Researcher: The starting design is an antibody Fv against an Actinomycetes protein, the mycothiol-dependent maleylpyruvate isomerase metal-binding domain-containing protein.

Target: MAHLTELHGTAMGEFDRRVREVKLTDWALPTPCADWDVHDLVNHLTTEQLWVPLLLGGARVEEVGDRLDGDNLGEEPITTWEVASREARTAWLAPSSLESTVHLSFGDAPAELYLWQMTFDLTVHAWDLARALGTDERLDPDLVKEVHAWLSDQDLGPGPMFGAPVEVGPDASPQDRLIARTGRTP

Starting design: VH: QVQLQESGPGLVKPSETLSLTCTVSGGSIKDHYWNWIRQPPGKGLEWIGYVFGSTIKNYNPSLKSRVSVSVDTSKNQFSLNLGSVTAADTAVYYCARNLSKATPERKGGLLLPAVYWGQGTLVTVSS VL: QSALTQPASVSGSPGQSITISCTGTSSNIGGNNYVSWYQQHPGKAPKLMIYDVSYRPSGVSNRFSGSKSGNTASLTISGLQAEDEADYYCSSYTDSNNAVFGGGTKLTVL

In silico complex, binder last:
């Protein structure tokens, strides 16, 4: 449990440092996520952070309804991300948070699974944001290793953020293998 | 690739307990929904119940008073106990794992269906 | 006494399209409930063909498609082939997260 919360912190840091690199002219740049520009990508992750305290507090998706639909970034997007991410991290670090059951869209699950999902989402989208901005794409090697190992036991189906795995050569780096597994070209 | 295999007695006497075990290989039992489903000969499929970890369980209301499902993570197995059986409980019994998701999507269905199935094992309830 | 109603049998000729219906209620089909479809050949375990109403798992032919309208879900098989002869089951989760199956439909390819 302490290890996963540390991995989550590392993943949060990887995405956060790229958010802080977004310049005023960058928000409309395309990303590796089809149909998403940088604003859409940052809004997605910010919205996911806003969900964390609600779900860890026992809320059901239908009780929240559409309150978090649409644009949650507003006129101060970097500040909005920073506040949302800090509040989500605080909720994860609260005593007994990982002992709870959360009500996810696909059913009830242990909060530990939800934390893995958030860690994976932050990790891959940190790469997406770096690619879109043309900045440093390198992720923490231990984070890459652990996320890839966890992902080996999950089903990735086609969807807006994931495609069919891309082939890589026998000498591909661990990061390239993870990124290719998600349907992205490293 | 994950594979599932049912095991247990093929013959159970009326009023006794039917006990089956599903052994999971090629994947972890953790963090997935694991089901028992049965099919009486010549008839349709009937869901018995699922388990996720040690605490998240749900059972078919028509069987709930007689059924329990458990997980043994050290053996990578999960098990079915169905008490007080009658001839009506004669069926092929399947274990199955649901599809999983790597992200916490907010739209779409609540639970994903079973995708990996064992081969099934016939259990006959007879004196 | 299945919670979901399917026709007992359907038949078609090679190359034709056929549709199998699955009718329930607002609590198991018509609401936010997503429907799955299974194919089962004799002596074999069911195979997932369609999930979440219309999605195909990897390795399932695009001849199989699914849809839902009101309290009725439908599986359509186009370009019917002899190997499609099997039993087909619909399934959903109720609002209480109970899995339910239809009674099954035997597809005969003539």
């Amino acid at each position: 449990m302490a290890h996963l919360t540390e991995l989550h912190g590392t993943a949060m840091g990887e995405f956060d440092r790229r958010v802080r690199e977004v310049k005023l002219t960058d928000w409309a740049l395309p990303t590796p996520c089809a149909d998403w520009d940088v604003h859409d990508l940052v809004n997605h992750l910010t919205t996911e952070q806003l969900w964390v305290p609600l779900l860890l507090g026992g809320a059901r998706v239908e009780e929240v309804g559409d309150r978090l639909d649409g644009d949650n970034l507003g006129e101060e997007p970097i500040t909005t991300w920073e506040v949302a991410s800090r509040e989500a991290r605080t909720a994860w670090l609260a005593p007994s948070s990982l002992e709870s059951t959360v009500h996810l869209s696909f059913g009830d699950a242990p909060a530990e699974l939800y934390l893995w999902q958030m860690t994976f989402d932050l990790t891959v989208h940190a790469w997406d944001l770096a690619r879109a901005l043309g900045t440093d794409e390198r992720l923490d090697p231990d984070l890459v290793k652990e996320v890839h190992a966890w992902l080996s036991d999950q089903d990735l189906g086609p969807g807006p953020m994931f495609g069919a795995p891309v082939e890589v050569g026998p000498d591909a780096s661990p990061q390239d293998r993870l990124i290719a597994r998600t349907g992205r070209t490293p | 690739q994950v594979q599932l295999q049912e095991s247990g007695p093929g013959l159970v006497k009326p009023s006794e307990t039917l006990s089956l075990t599903c052994t999971v290989s090629g994947g972890s039992i953790k963090d997935h929904y694991w089901n028992w489903i049965r099919q009486p000969p010549g008839k349709g499929l009937e869901w018995i119940g699922y388990v996720f970890g040690s605490t998240i369980k749900n059972y078919n209301p028509s069987l709930k008073s007689r059924v329990s499902v458990s997980v043994d993570t050290s053996k990578n197995q999960f098990s079915l106990n169905l008490g007080s059986v009658t001839a009506a409980d004669t069926a092929v019994y399947y274990c199955a794992r649901n599809l999983s998701k790597a992200t916490p999507e907010r739209k779409g269905g609540l639970l994903l269906p079973a995708v990996y199935w064992g081969q099934g094992t016939l259990v006959t309830v007879s004196s | 006494q299945s919670a979901l109603t399917q026709p007992a049998s359907v038949s078609g000729s090679p190359g034709q399209s056929i549709t199998i219906s699955c009718t329930g209620t607002s609590s198991n089909i018509g609401g936010n409930n997503y429907v799955s479809w299974y194919q089962q050949h004799p002596g074999k375990a069911p195979k997932l063909m369609i999930y979440d109403v219309s999605y195909r798992p990897s390795g399932v032919s695009n001849r199989f498609s699914g849809s839902k309208s009101g309290n009725t879900a439908s599986l359509t098989i186009s370009g019917l082939q002899a190997e499609d002869e099997a039993d087909y089951y619909c399934s959903s989760y109720t609002d209480s997260n109970n899995a339910v199956f239809g009674g099954g439909t035997k597809l005969t390819v003539l």

How does it sit?

Modeller: Every structure and binding effect here is computed, not measured. Numbering is sequential along each chain. Residues marked heavy or light are the antibody's; the rest are the target's.

Heavy CDR3 dominates. Heavy Arg97 and heavy Ser100 engage Asp155, heavy residues 102 to 104 rest against Phe120, Trp150, Phe162 and Tyr114, and heavy Arg106 pairs with Glu48. Heavy CDR1 reaches Asp153, while heavy CDR2 covers Pro110.

Researcher: What happens with heavy L99A and L110F?

Modeller: Predicted affinity is lower. Heavy Phe110 gains contact with Leu104, Ala109, Leu113 and Gln117, but heavy Ala99 nearly loses Asp155. That loss, or the ring's bulk, may outweigh the gain.

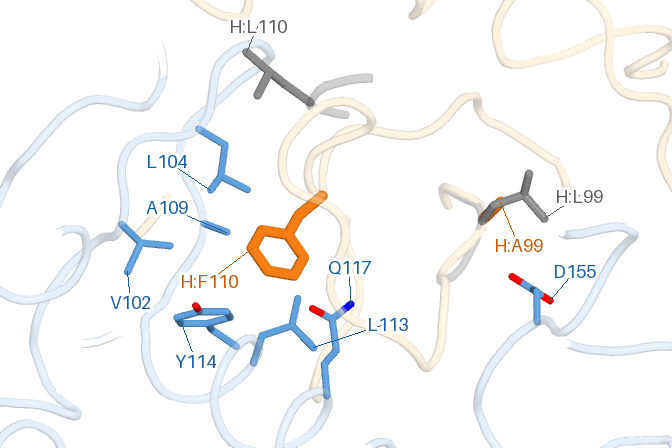
Heavy L110F and L99A near Leu104, Leu113 and Asp155, with the old binder overlaid on the new pose (old side chains gray, new orange, target blue). Throughout, dashed lines are the polar contacts of just the one model drawn; a bond that most other predictions lack is treated as absent in the text.

Researcher: And heavy L99R with A102D?

Modeller: This step lowers predicted affinity. Heavy Arg99 adds a hydrogen bond to Asp155's backbone, but heavy residue 102 trades Phe120 and Trp150 for Leu156. A carboxylate probably suits that oily patch poorly.

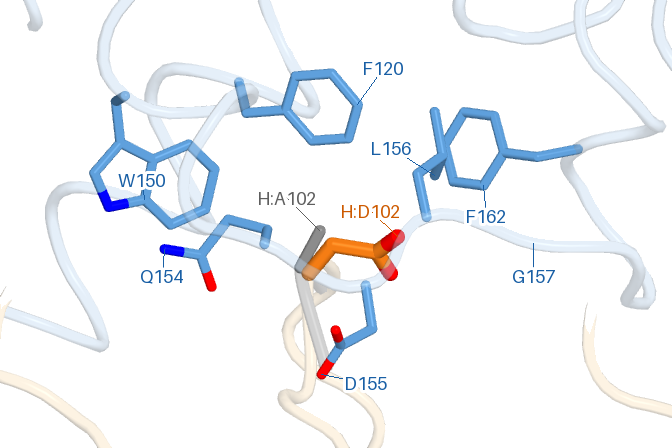
Heavy A102D near Phe120, Trp150 and Leu156.

Researcher: What about heavy A102W and Y116H?

Modeller: Predicted affinity is far lower. The alanine fitted against Phe120 and Trp150, and the tyrosine grazed Asp155. The variant cannot be placed reliably, so crowding by tryptophan is only a guess.

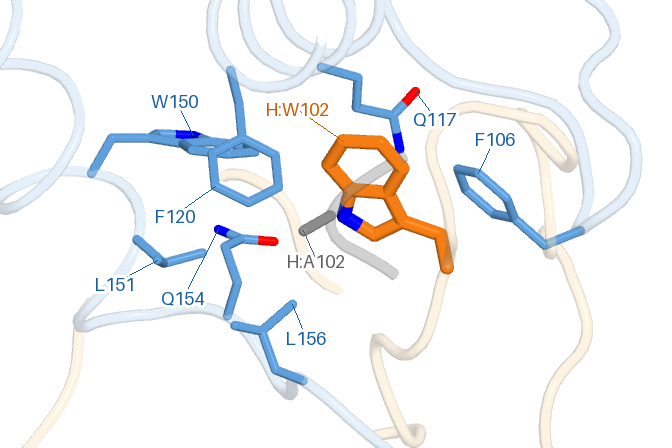
Heavy A102W, overlaid on the earlier pose, near Phe120 and Trp150.

Researcher: Heavy R106P with L110I?

Modeller: Predicted affinity is higher, making this the current lead. Heavy Pro106 gives up arginine's Glu48 salt bridge and Tyr114 hydrogen bond, but lies against Trp51 and Leu55 while its backbone bonds to Ser105. Heavy Lys107 now reaches Trp51 and Gly65. Proline may favorably shape the loop, though the swaps aren't separated. Heavy residue 110 only skims Ser105 and Phe106, as before.

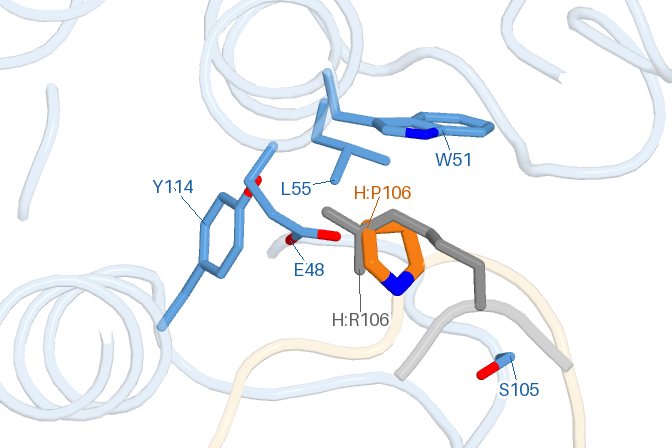
Heavy R106P near Glu48, Trp51, Leu55 and Ser105.

Researcher: From there, heavy P104L and P106G?

Modeller: Much lower predicted affinity. Heavy Leu104 keeps proline's partners and adds Glu48, but heavy Gly106 leaves Trp51, Leu55 and Ser105 for a backbone bond to Glu48. Removing both prolines may loosen the loop.

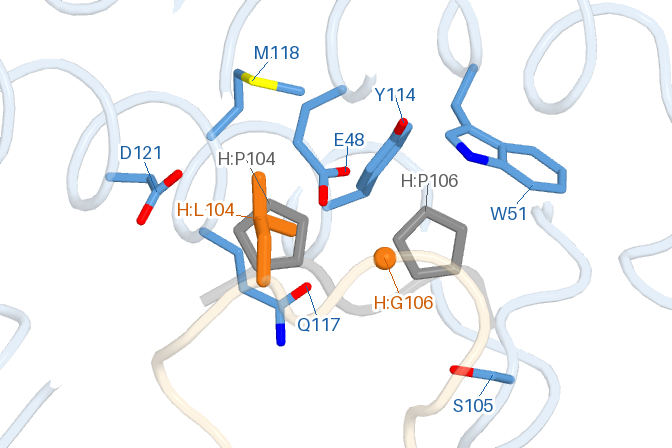
Heavy P104L and P106G near Glu48, Trp51 and Tyr114.

Researcher: How do heavy T103F and G108K fare?

Modeller: They give higher predicted affinity, and both join the current lead. Heavy Phe103 retains Phe120 and Phe162 and gains a backbone bond to Gln117; its ring plausibly suits those aromatic neighbors. Heavy Lys108 stays peripheral, like the glycine, while heavy Ile110 settles against Leu104 and Ala109. Either swap could contribute.

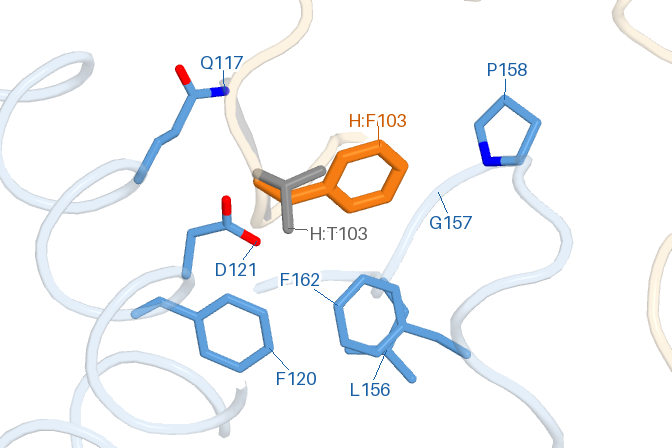
Heavy T103F near Gln117, Phe120 and Phe162.

Researcher: Heavy P106L with K107T?

Modeller: Predicted affinity drops sharply. The pose shifts, and heavy Leu106 meets Gln117 instead of Trp51, Leu55 and Ser105. Heavy Thr107 loses lysine's hold on Trp51, Val61 and Gly65, plus its Asp69 salt bridge. Together the swaps seem to unseat this stretch.

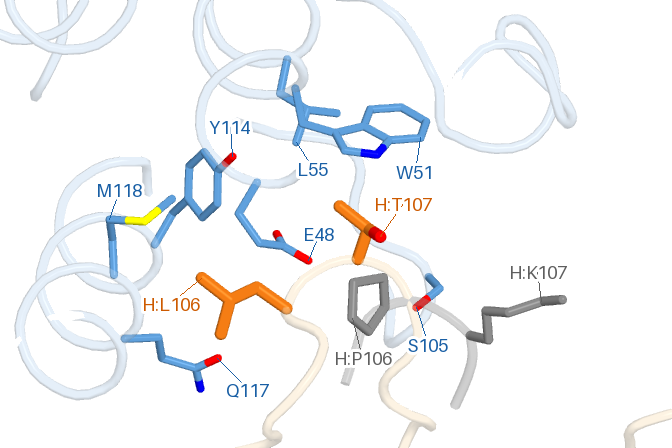
Heavy P106L and K107T near Trp51, Ser105 and Gln117, with the old binder overlaid on the new pose.

Researcher: And heavy L99P with I110F?

Modeller: That leaves predicted affinity far lower. Heavy residue 99 moves from Asp155 to Leu156, and heavy Ser100 loses its backbone bond to Asp155. Heavy Phe110 reaches Tyr114 and Gln117 but forfeits isoleucine's backbone pairing with Phe106. Proline's constraint or the ring's bulk may distort the loop.

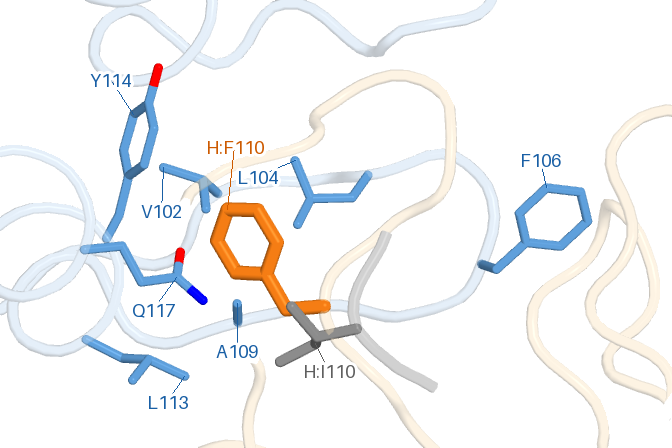
Heavy I110F near Leu104, Phe106 and Tyr114.

Researcher: What do heavy L99R and E105R do?

Modeller: They lower predicted affinity greatly. Heavy Arg99 adds a bond to Asp155's backbone, and heavy Arg105 meets Met161 where glutamate had no stable partner. Elsewhere, heavy Pro104 loses Glu48, heavy Tyr116 loses Asp155, and light Asn33 loses Phe106. These exchanges don't clearly explain so large a fall.

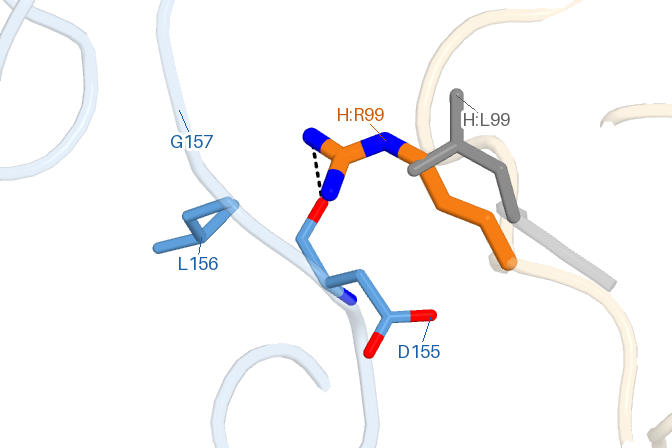
Heavy L99R near Asp155 and Leu156.

Researcher: Heavy K101P with P104A?

Modeller: Predicted affinity is much lower. Heavy residue 101 keeps its backbone bond to Gln117, but heavy Ala104 no longer reaches Glu48 or Asp121, and heavy Ser100's bonds to Asp155 rearrange. A poorer fit or altered loop shape could be responsible.

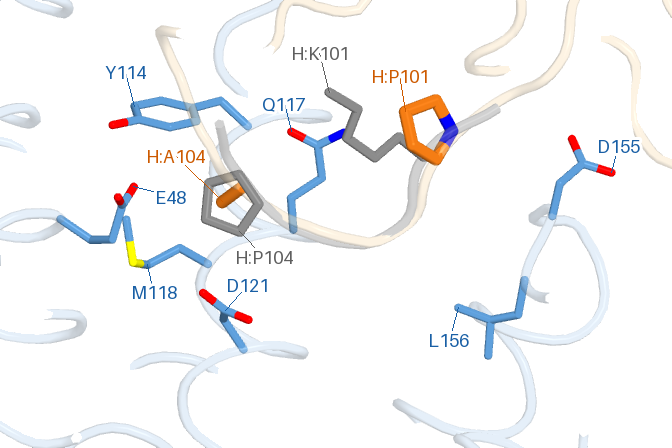
Heavy P104A and K101P near Glu48, Gln117 and Asp121.

Researcher: What about light N32H and Y51E?

Modeller: Predicted affinity is essentially unchanged, so the current lead stays. Light His32 sits more closely against Phe106, while light Asn33 loses it, possibly an even trade. Light residue 51 only brushes Pro158 either way.

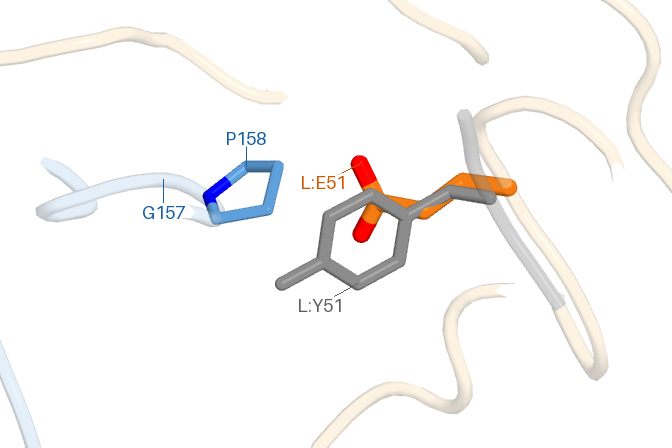
Light Y51E near Gly157 and Pro158.

Researcher: Heavy P104T and L111N?

Modeller: A large drop in predicted affinity. Heavy Thr104 retains Tyr114 and Gln117 but loses Glu48, Met118 and Asp121. Heavy Asn111 lets go of Phe106 and Gly107, backbone pairing included. The polar replacements probably fit these surfaces less snugly.

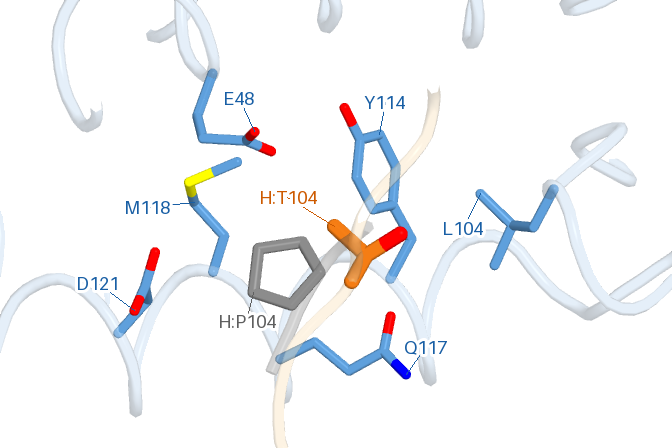
Heavy P104T near Tyr114, Met118 and Asp121.

Researcher: And heavy K101R with I110L?

Modeller: Predicted affinity comes out far lower. Heavy Arg101 preserves the backbone bond to Gln117. Heavy Leu110 adds Leu113 but loses the Phe106 backbone pairing, and heavy Pro104 slips from Glu48. The contacts don't fully account for such a cost from conservative swaps.

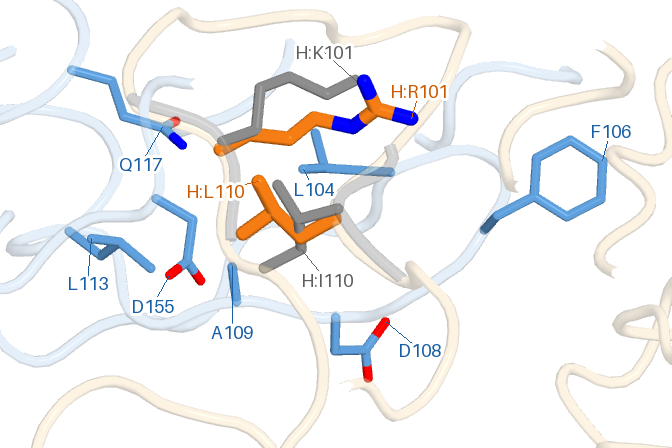
Heavy I110L and K101R near Phe106, Leu113 and Gln117.

Researcher: Heavy S28M with K107T?

Modeller: Here predicted affinity is lower. Heavy residue 28 remains marginal beside Asp153. Heavy Thr107 keeps Trp51, Val61 and Ser105 but loses the Gly65 hydrogen bond and Asp69 salt bridge, suggesting that lysine's length and charge matter.

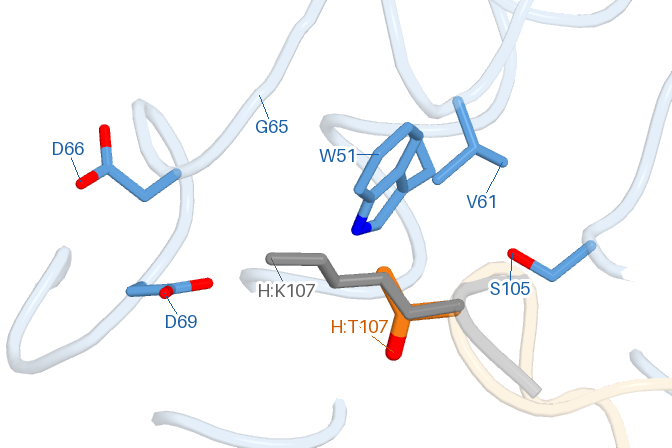
Heavy K107T near Trp51, Gly65 and Asp69.

Researcher: How about heavy F103T and I110L?

Modeller: The pair lowers predicted affinity. Heavy Thr103 keeps Gln117, Phe120 and Phe162, though presumably with less hydrophobic surface. Heavy Leu110 again gains Leu113 and loses the Phe106 backbone bond. Either swap could carry the cost.

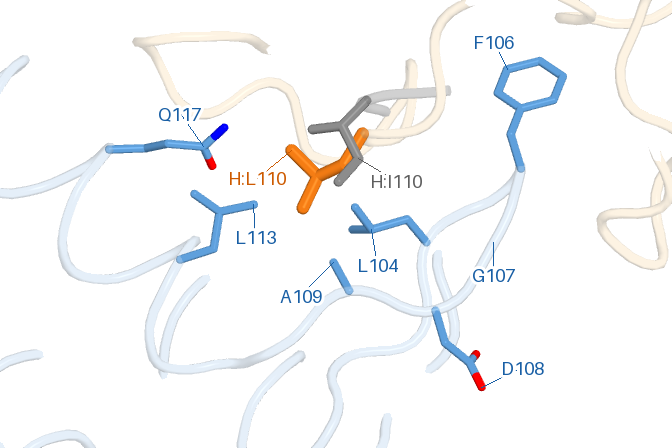
Heavy I110L near Leu104, Phe106 and Leu113.

Researcher: Light N28D with N97G?

Modeller: Predicted affinity is higher, and this becomes the current lead. Light residue 28 has no lasting target contact before or after. Light Gly97 gives up asparagine's bond to Gly107's backbone and merely grazes Phe106. Heavy Pro106 gains a backbone bond to Ser105, while heavy Tyr116 loses its Asp155 bond. The contacts offer no clear explanation.

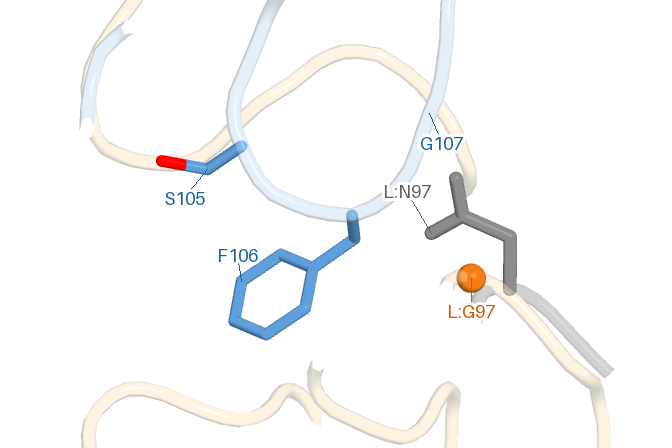
Light N97G near Ser105, Phe106 and Gly107.

Researcher: Which design is best overall?

Modeller: The one carrying heavy T103F, R106P, G108K and L110I with light N28D and N97G. Its predicted affinity is far higher than the start's, and its interface is confidently modelled.

Final design: VH: QVQLQESGPGLVKPSETLSLTCTVSGGSIKDHYWNWIRQPPGKGLEWIGYVFGSTIKNYNPSLKSRVSVSVDTSKNQFSLNLGSVTAADTAVYYCARNLSKAFPEPKKGILLPAVYWGQGTLVTVSS VL: QSALTQPASVSGSPGQSITISCTGTSSDIGGNNYVSWYQQHPGKAPKLMIYDVSYRPSGVSNRFSGSKSGNTASLTISGLQAEDEADYYCSSYTDSGNAVFGGGTKLTVL

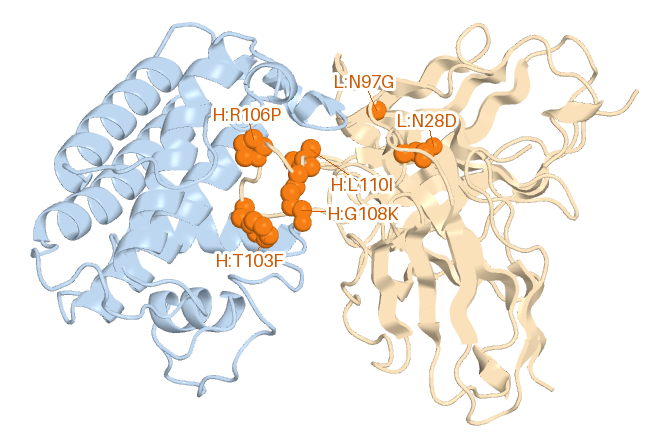
The final complex, with the target pale blue, the binder pale orange and changed side chains as orange spheres.

Researcher: So what does this target want from a binder?

Modeller: The predictions favor a closely fitted heavy CDR3, though paired swaps make individual preferences inferences. That means a small, nonpolar residue at heavy 102 beside Trp150, and an aromatic at heavy 103 against Phe120 and Phe162. Proline suits heavy 104, by Tyr114 and Met118, and heavy 106, by Trp51 and Leu55. Heavy 107 favors a long, positive side chain reaching Asp69, and heavy 110 an isoleucine against Leu104 and Ala109.

The favored design also keeps leucines at heavy 99 and 111, heavy Arg97 and heavy Ser100 at Asp155, and light chain tyrosines around Phe106 and Pro158. The predictions argue against bulk or negative charge at heavy 102, replacing either proline, or shortening heavy Lys107. Extra contacts often fail to raise predicted affinity when the loop's backbone bonds are disturbed.